Minibinder design against a Clostridium phage head-tail adaptor

The starting design is a helical minibinder of 92 residues, directed at a phage head-tail adaptor from Clostridium (the target sequence may be one domain of it).

Target sequence: MFYDTEIEVYDNPTYTIYNYSFYGDFQEYDKVLKIEEFVFNIDHRVFCDYTTLITDKSYFKINGEIYKCIKPKIFDNYMEIMLYKCQGGGN

Starting design: NKEEEEEAEKLWKKMQRIAKKAKSALFKALEEEGAKGARKKLRKLFREPSFKKELEEVGPEYVQDIILEIVLEFRRFRRRRRRRRRRRRRRR

Folding the sequences together gives this model.
């Protein structure tokens, strides 16, 4: 894991208030996620240090794109977060 | 820059309004008929002329974002209900 990507955390995908940033490992990742039999494509993930400040209600802004955090998976001292790339709010 | 932030905020509010309408219709269908029934209700909603007009205001690309938020909220809602049922049975 190589924490070289600056990640901004928001409670919703607005640009109004910057609340928190950190460095994480932002990777391409291919996964099909099924929630209540609805299907979503996951094309990125983040590895980062464990924190309670990131939840499944959080959004990340990374390189000008907005991602929805999908159920963080917690390991001993780090976490893996699947990212759904929001289709709205981009150029 | 502030103009881009203001436009993103306006767009987010429009998305929330659309999501609220879809949520009120879809929660009941998800609970009673499951995902297949909810998908049918969603397709029917997207065909309605008034709803199509609202989607054109925000762009159809936001549809998947909206659906994801609704199904995540529904899953959290179901999990809370299951926890309450477990508490009541354990008290007996």
């Amino acid at each position: 894991m190589f924490y070289d990507t600056e990640i901004e955390v928001y409670d919703n995908p607005t640009y109004t208030i910057y609340n928190y940033s950190f460095y994480g490992d932002f990777q391409e990742y291919d996964k099909v996620l099924k929630i209540e039999e609805f299907v979503f494509n996951i094309d990125h993930r983040v590895f980062c240090d464990y924190t309670t400040l990131i939840t499944d209600k959080s959004y990340f802004k990374i390189n000008g794109e907005i991602y929805k955090c999908i159920k963080p998976k917690i390991f001993d001292n780090y976490m893996e977060i699947m990212l759904y790339k929001c289709q709205g709010g981009g150029n | 820059n502030k103009e881009e932030e203001e436009e993103a905020e306006k767009l987010w509010k429009k998305m929330q309004r659309i999501a609220k309408k879809a949520k009120s219709a879809l929660f009941k269908a998800l609970e009673e008929e499951g995902a297949k029934g909810a998908r049918k209700k969603l397709r029917k909603l997207f065909r309605e002329p008034s709803f199509k007009k609202e989607l054109e205001e925000v762009g159809p690309e936001y549809v998947q974002d909206i659906i994801l938020e609704i199904v995540l909220e529904f899953r959290r809602f179901r999990r809370r209900r299951r926890r309450r049922r477990r508490r009541r049975r354990r008290r007996r």

The binder lays helix 4 across the target's strands, where its I67, L68, V71 and L72 cover a hydrophobic patch formed by target I35, F38, F40 and Y84. Helix 1 reaches the target loop around P13, and the binder loop before helix 4 meets target Q87 and G88. All structures and effects on binding here are computed, not measured. Each round alters the incumbent, the best design so far.

Round 1. The changes are A8G in helix 1 and R75E in helix 4. A8 has no steady target contact, and R75 rests on target I35. The predicted binding is unchanged relative to the incumbent, which stays. G8 grazes target T14, while E75 keeps the I35 contact and forms a salt bridge with target K71. The new charge pair brings no evident benefit, perhaps because exposed salt bridges compete with water.

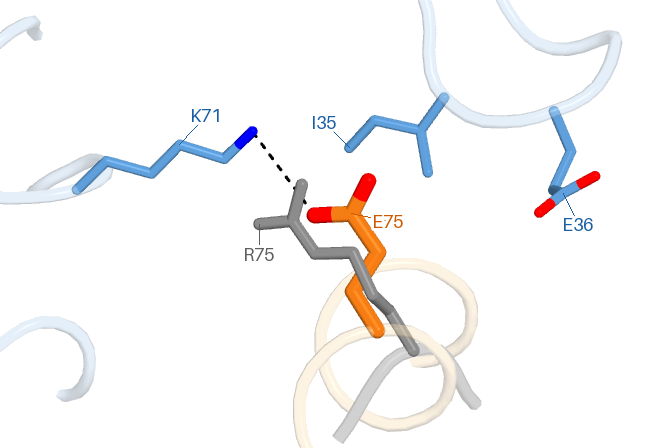
R75E near target I35, E36 and K71, with the old side chain gray, the new one orange and target residues blue. These views use one predicted model apiece and draw its polar contacts as dashes; a bond that most other predictions lack is treated as absent in the text.

Round 2. E61F in the loop comes with F74T and R78E in helix 4. E61 touches target Q87, F74 lies against target E36, and R78 forms a salt bridge with that same glutamate. Should these changes be adopted, the target is expected to be held more weakly, so they are dropped. F61 still meets Q87, but T74 and E78 make no steady contact. Losing the hold on E36 is a plausible cause, though the three changes are not separated.

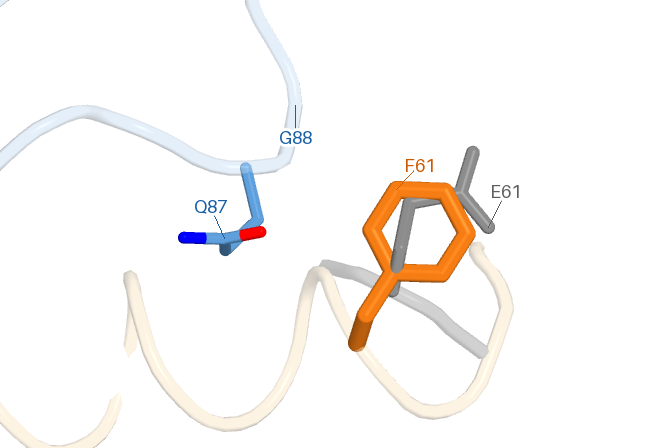
E61F with target Q87 and G88.

Round 3. W12Y in helix 1 is paired with E61V. W12 lies against target N12, P13 and T14, and E61 against target Q87. The binder with both changes is predicted to match the incumbent, and neither is kept. Y12 retains P13 and T14, and V61 retains Q87. A smaller aromatic ring seems enough for this target loop, and position 61 apparently needs no charge.

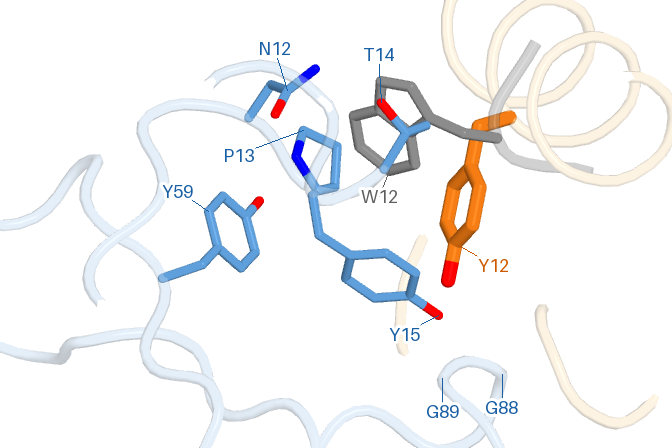
W12Y beside the target loop containing N12, P13, T14 and Y15.

Round 4. The changes are E61N, D65M and V71M. E61 touches target Q87, and V71 sits on target I35, F38 and F40. D65, early in helix 4, touches target C86 and hydrogen-bonds to target Y84 and the backbone of Q87 and G88. Against the incumbent, the set is predicted to make little difference and is not retained. N61 keeps Q87, M65 lies against target Y59, K68 and C86, and M71 exchanges F40 for E36. Nonpolar contact may make up for the aspartate's lost hydrogen bonds.

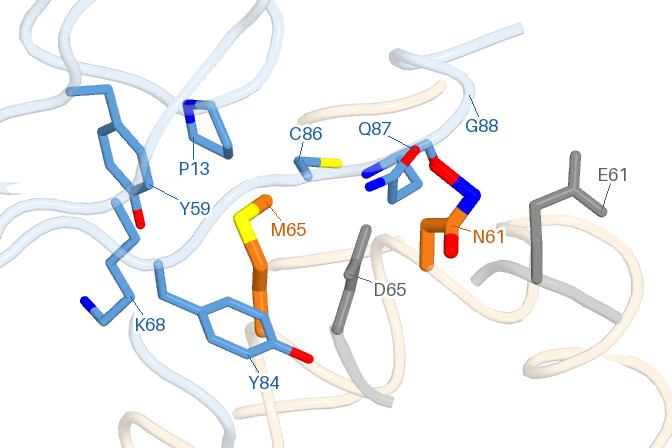
D65M and E61N with target residues including Y59, K68, Y84, C86 and Q87.

Round 5. F74W and R76K both alter helix 4. F74 touches target E36, while R76 forms a salt bridge with target D56 and lies against K57. Computed binding is about level with the incumbent, which remains. W74 still covers E36, and K76 still pairs with D56. Both changes conserve the side chain's character, which probably explains the similar result.

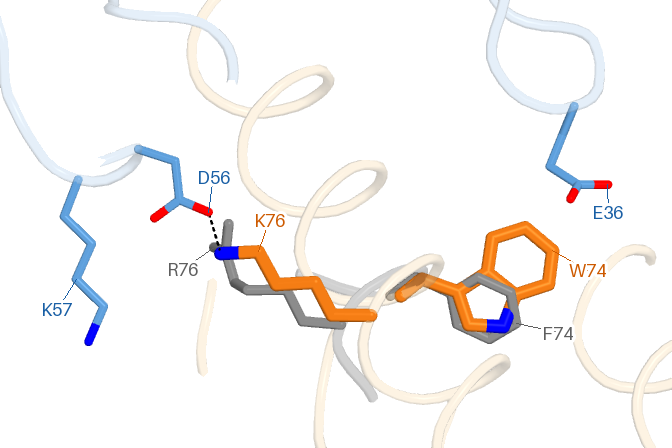
R76K and F74W with target E36, D56 and K57.

Round 6. E5Y in helix 1 joins E61V and V71M. E5 only brushes target T16, E61 touches target Q87, and V71 sits on target I35, F38 and F40. With these adopted, the target would be held about equally tightly in the prediction, so the incumbent stands. Y5 settles against T16, V61 keeps Q87, and M71 again trades F40 for E36. The patch seems to accommodate a longer hydrophobic side chain without rewarding it.

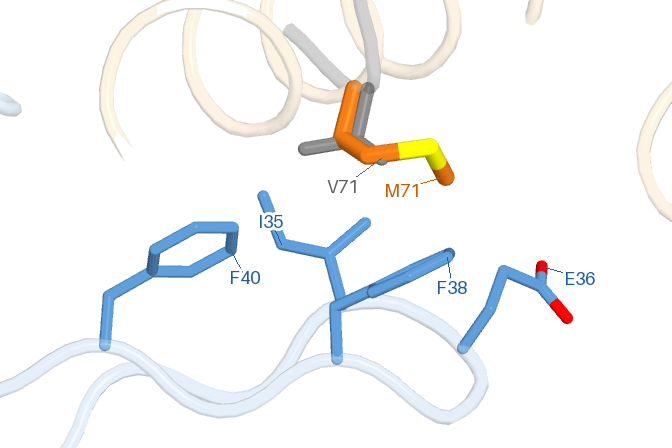
V71M with target I35, E36, F38 and F40.

Round 7. The changes are E9K in helix 1, V71A and F74M. E9 grazes target T16, V71 contacts target I35, F38 and F40, and F74 contacts target E36. This binder is predicted to perform like the incumbent and does not replace it. K9 has no steady contact, A71 reaches only I35 and F40, and M74 stays on E36. Position 74 evidently can do without a ring, and the surrounding hydrophobic residues may cushion the smaller side chain at 71.

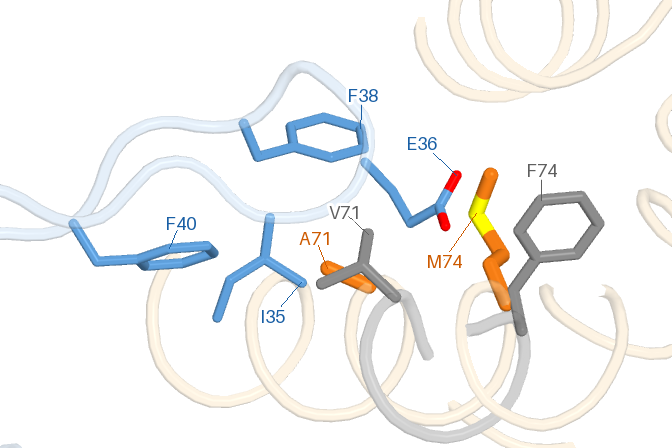
V71A and F74M with target I35, E36, F38 and F40.

Round 8. L68D and R78H both fall in helix 4. The binder's L68 rests on target F40 and Y84, and R78 pairs with target E36. Against the incumbent, these changes are predicted to leave a far poorer binder, and they are discarded. The model cannot place the binder with confidence, so no new contacts can be described. Burying a carboxylate against aromatic rings is costly, which makes L68D the likelier cause, although R78H may contribute.

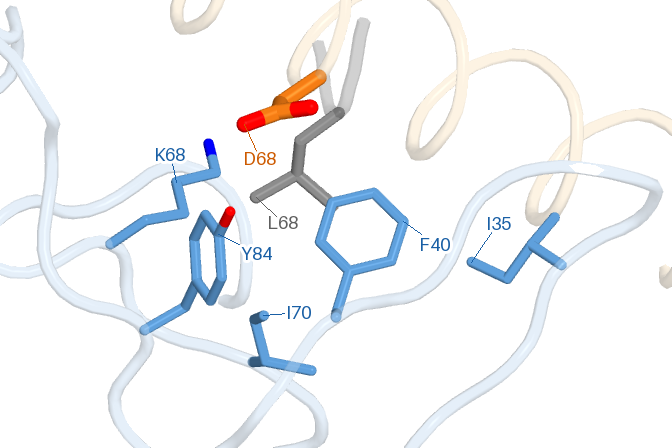
L68D with target I35, F40, K68, I70 and Y84.

Round 9. Y62G in the loop accompanies D65L. Y62 touches target G88, and D65 makes its hydrogen bonds to target Y84, Q87 and G88. Predicted binding is weakened relative to the incumbent, which stays. G62 makes no steady contact, and L65 touches only target C86. Since methionine at 65 was tolerated in round 4, suspicion falls on removing the tyrosine and loosening the loop, but leucine could also fit poorly.

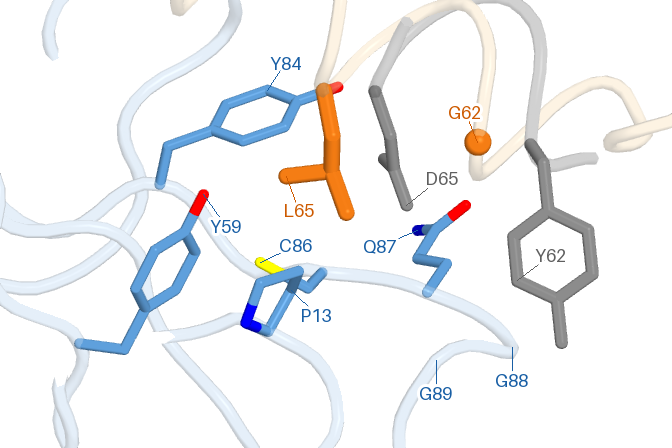
D65L and Y62G with target residues including P13, Y84, C86, Q87 and G88.

Round 10. E5Y returns with L42I in helix 2. E5 skims target T16, and L42 skims target F38. Should the pair be adopted, the expected hold on the target would be much the same, and it is set aside. Y5 lies against T16, and I42 against target E36 and F38. These gains may be offset elsewhere, as the binder's I67 leaves target F40.

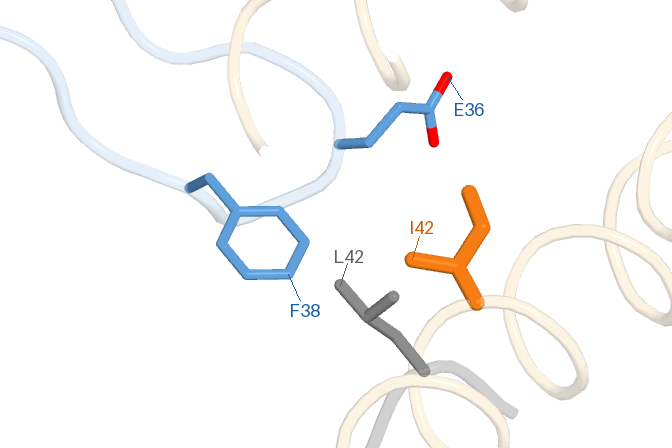
L42I with target E36 and F38, the old binder laid onto the new pose.

Round 11. The changes are E9Q and R76S. E9 grazes target T16, while R76 pairs with target D56 and touches K57. The resulting binder is predicted to match the incumbent and is not carried forward. Q9 still only grazes T16, S76 loses steady contact, and the pose shifts, bringing the binder's Q16 onto target T14 and F46 onto target F38. The D56 salt bridge appears dispensable, at least when the binder can resettle.

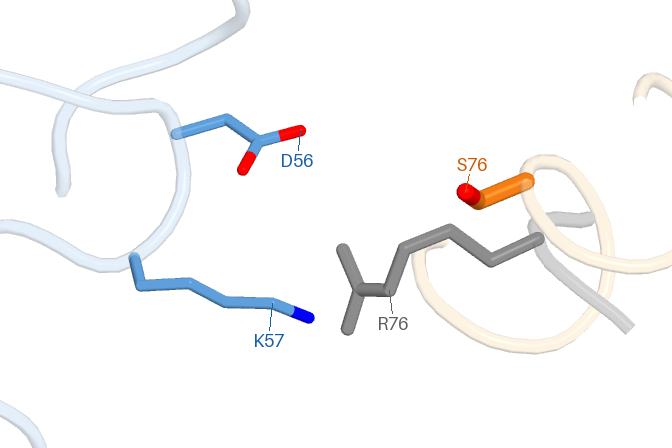
R76S with target D56 and K57.

Round 12. E5I is combined with R76K. E5 lightly touches target T16, and R76 engages target D56 and K57. Against the incumbent, the pair is predicted to give a better binder, which becomes the new incumbent. I5 still only brushes T16, and K76 keeps the D56 salt bridge while sitting near the like-charged K57. Elsewhere, the binder's A8 gains a backbone hydrogen bond to target T14, and R39 and L42 meet target E36. Similar contacts appeared in neutral rounds, as did R76K, so the contacts do not explain the gain and neither change can take sole credit.

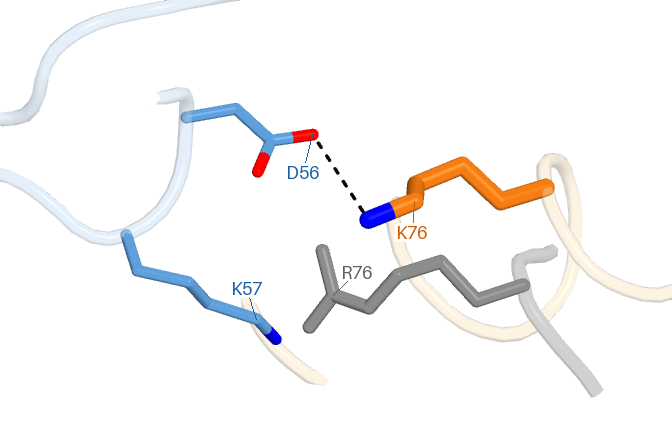
R76K with target D56 and K57.

Round 13. The changes are E61D, D65V and the reversion K76R. In the incumbent, E61 has a backbone hydrogen bond with target G88, D65 bonds to target Y84, Q87 and G88, and K76 pairs with target D56. The computed binding is essentially unchanged, so the incumbent stays. D61 bonds backbone to backbone with Q87, V65 lies against target Y59 and C86, and R76 keeps D56. The binder's Y62 now engages target P13 and T14, while Q64 loses target F40 and its hydrogen bond to Y84. Gains and losses may cancel.

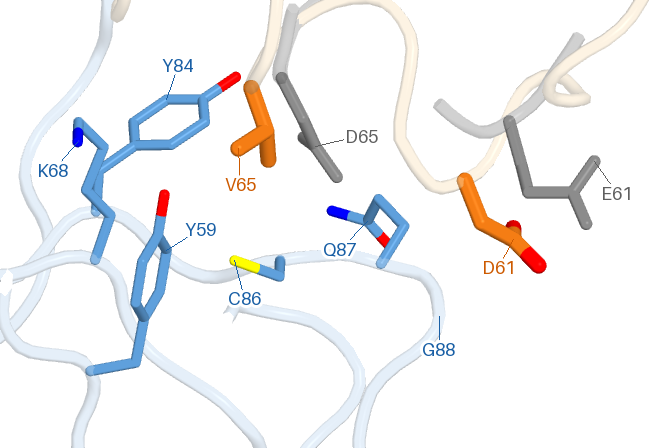
D65V and E61D with target residues including Y59, Y84, C86, Q87 and G88.

Round 14. E61D and D65V return, with Q64R in helix 4. E61 meets target G88, Q64 touches target F40 and hydrogen-bonds to Y84, and D65 bonds to target Y84, Q87 and G88. With these adopted, the target is predicted to be held far more tightly, and all three enter the incumbent. D61 touches Q87, V65 covers target Y59 and C86, and Y62 again reaches target P13 and T14. R64 lies along F40 and Y84 and hydrogen-bonds to the backbone of target V39, a job suited to arginine's long stem and polar tip. Comparison with round 13 points to Q64R, but the two designs also differ at position 76, so its effect is not isolated.

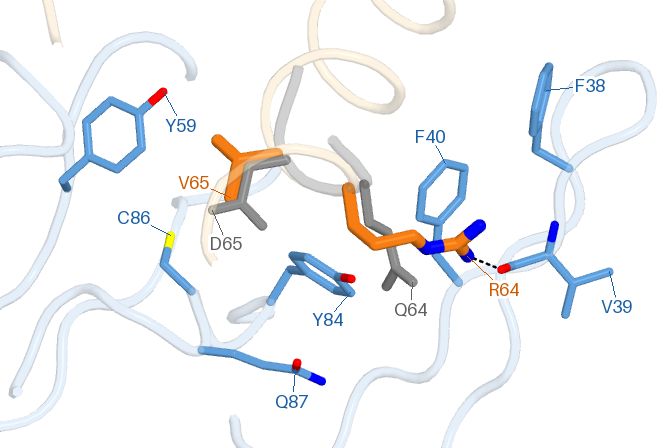
D65V and Q64R with target residues including V39, F40, Y59, Y84 and C86.

Round 15. V71A is paired with R75E. V71 sits on target I35, F38 and F40, and R75 now only grazes I35. The binder with this pair is predicted to equal the incumbent, and neither change is kept. A71 loses F38, while E75 rests on I35 and forms a salt bridge with target K71. The binder's R64 swaps its V39 hydrogen bond for one to target Y84, suggesting that the particular bond to V39 is not essential.

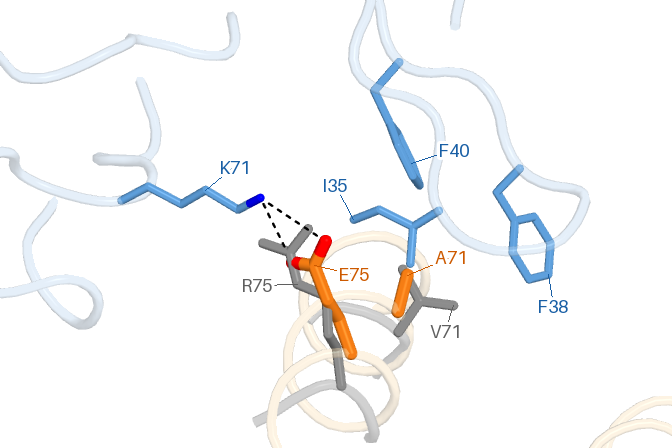
V71A and R75E with target I35, F38, F40 and K71.

Round 16. The changes are Y62T and F74K. Y62 lies against target P13 and T14 and hydrogen-bonds to the P13 backbone, while F74 touches target E36. Against the incumbent, they are predicted to leave a much poorer binder and are dropped. T62 has no steady contact, whereas K74 stays on E36 and adds a salt bridge. Threonine is probably too short to reach the P13 loop. This echoes round 9, though a second change accompanies the loss of tyrosine each time.

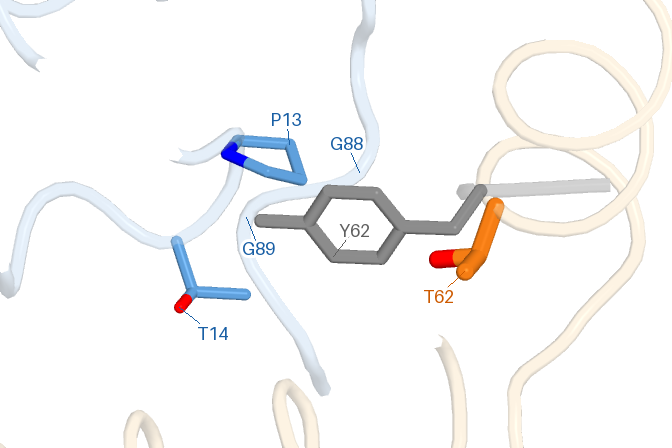
Y62T with target P13, T14, G88 and G89.

Round 17. N1S, at the binder's N-terminus, joins A8G and V71A. N1 has no steady contact, A8 makes a backbone hydrogen bond to target T14, and V71 sits on target I35, F38 and F40. Predicted binding is weaker than the incumbent's, and the changes are not kept. S1 remains free and G8 keeps its bond, but A71 touches only I35, and the binder's F46 leaves target F38. A8G and V71A each appeared in neutral rounds, so thinner packing and a helix loosened by glycine may matter only in combination.

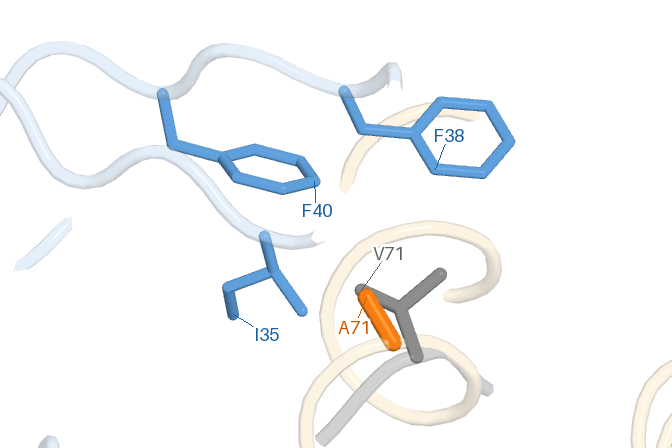
V71A with target I35, F38 and F40.

The best design overall comes from round 14 and carries E5I, E61D, Q64R, D65V and R76K. It is predicted to bind far better than the starting design, with a confidently modelled interface.

Final design: NKEEIEEAEKLWKKMQRIAKKAKSALFKALEEEGAKGARKKLRKLFREPSFKKELEEVGPDYVRVIILEIVLEFRKFRRRRRRRRRRRRRRR

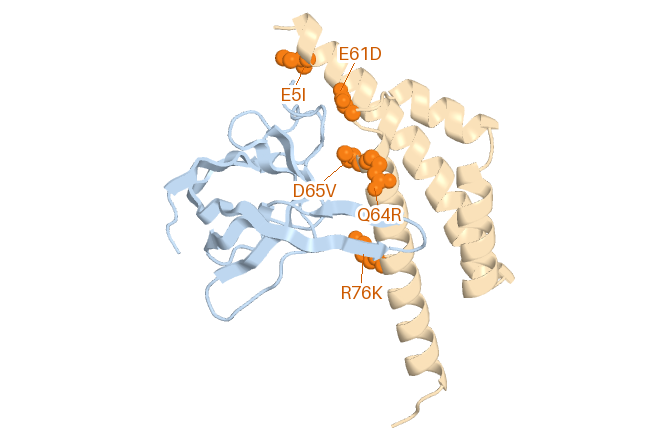
The final complex, with the target pale blue, the binder pale orange and side chains that differ from the start as orange spheres.

For this target, the predictions favor hydrophobic cover from binder positions 67, 68, 71 and 72 over target I35, F38, F40 and Y84. Leucine suits position 68, and position 71 accepts valine or methionine, with alanine less dependable. Beside this core, they favor arginine at 64 along target F40 and Y84, together with aspartate at 61 and valine at 65, the latter against target Y59 and C86. The target's P13 loop is best served by tyrosine at binder position 62 and an aromatic ring at 12. Near target E36, they support a large nonpolar side chain at 74 and arginine at 78. The best design also has isoleucine at 5 and lysine at 76, though their roles are unclear.

The predictions argue against an acid at binder position 68, a small residue at 62, and stripping the E36 contacts from 74 and 78 together, with the caution that each was tested alongside other changes. Extra salt bridges or light contacts at the rim of the interface bring no dependable predicted gain.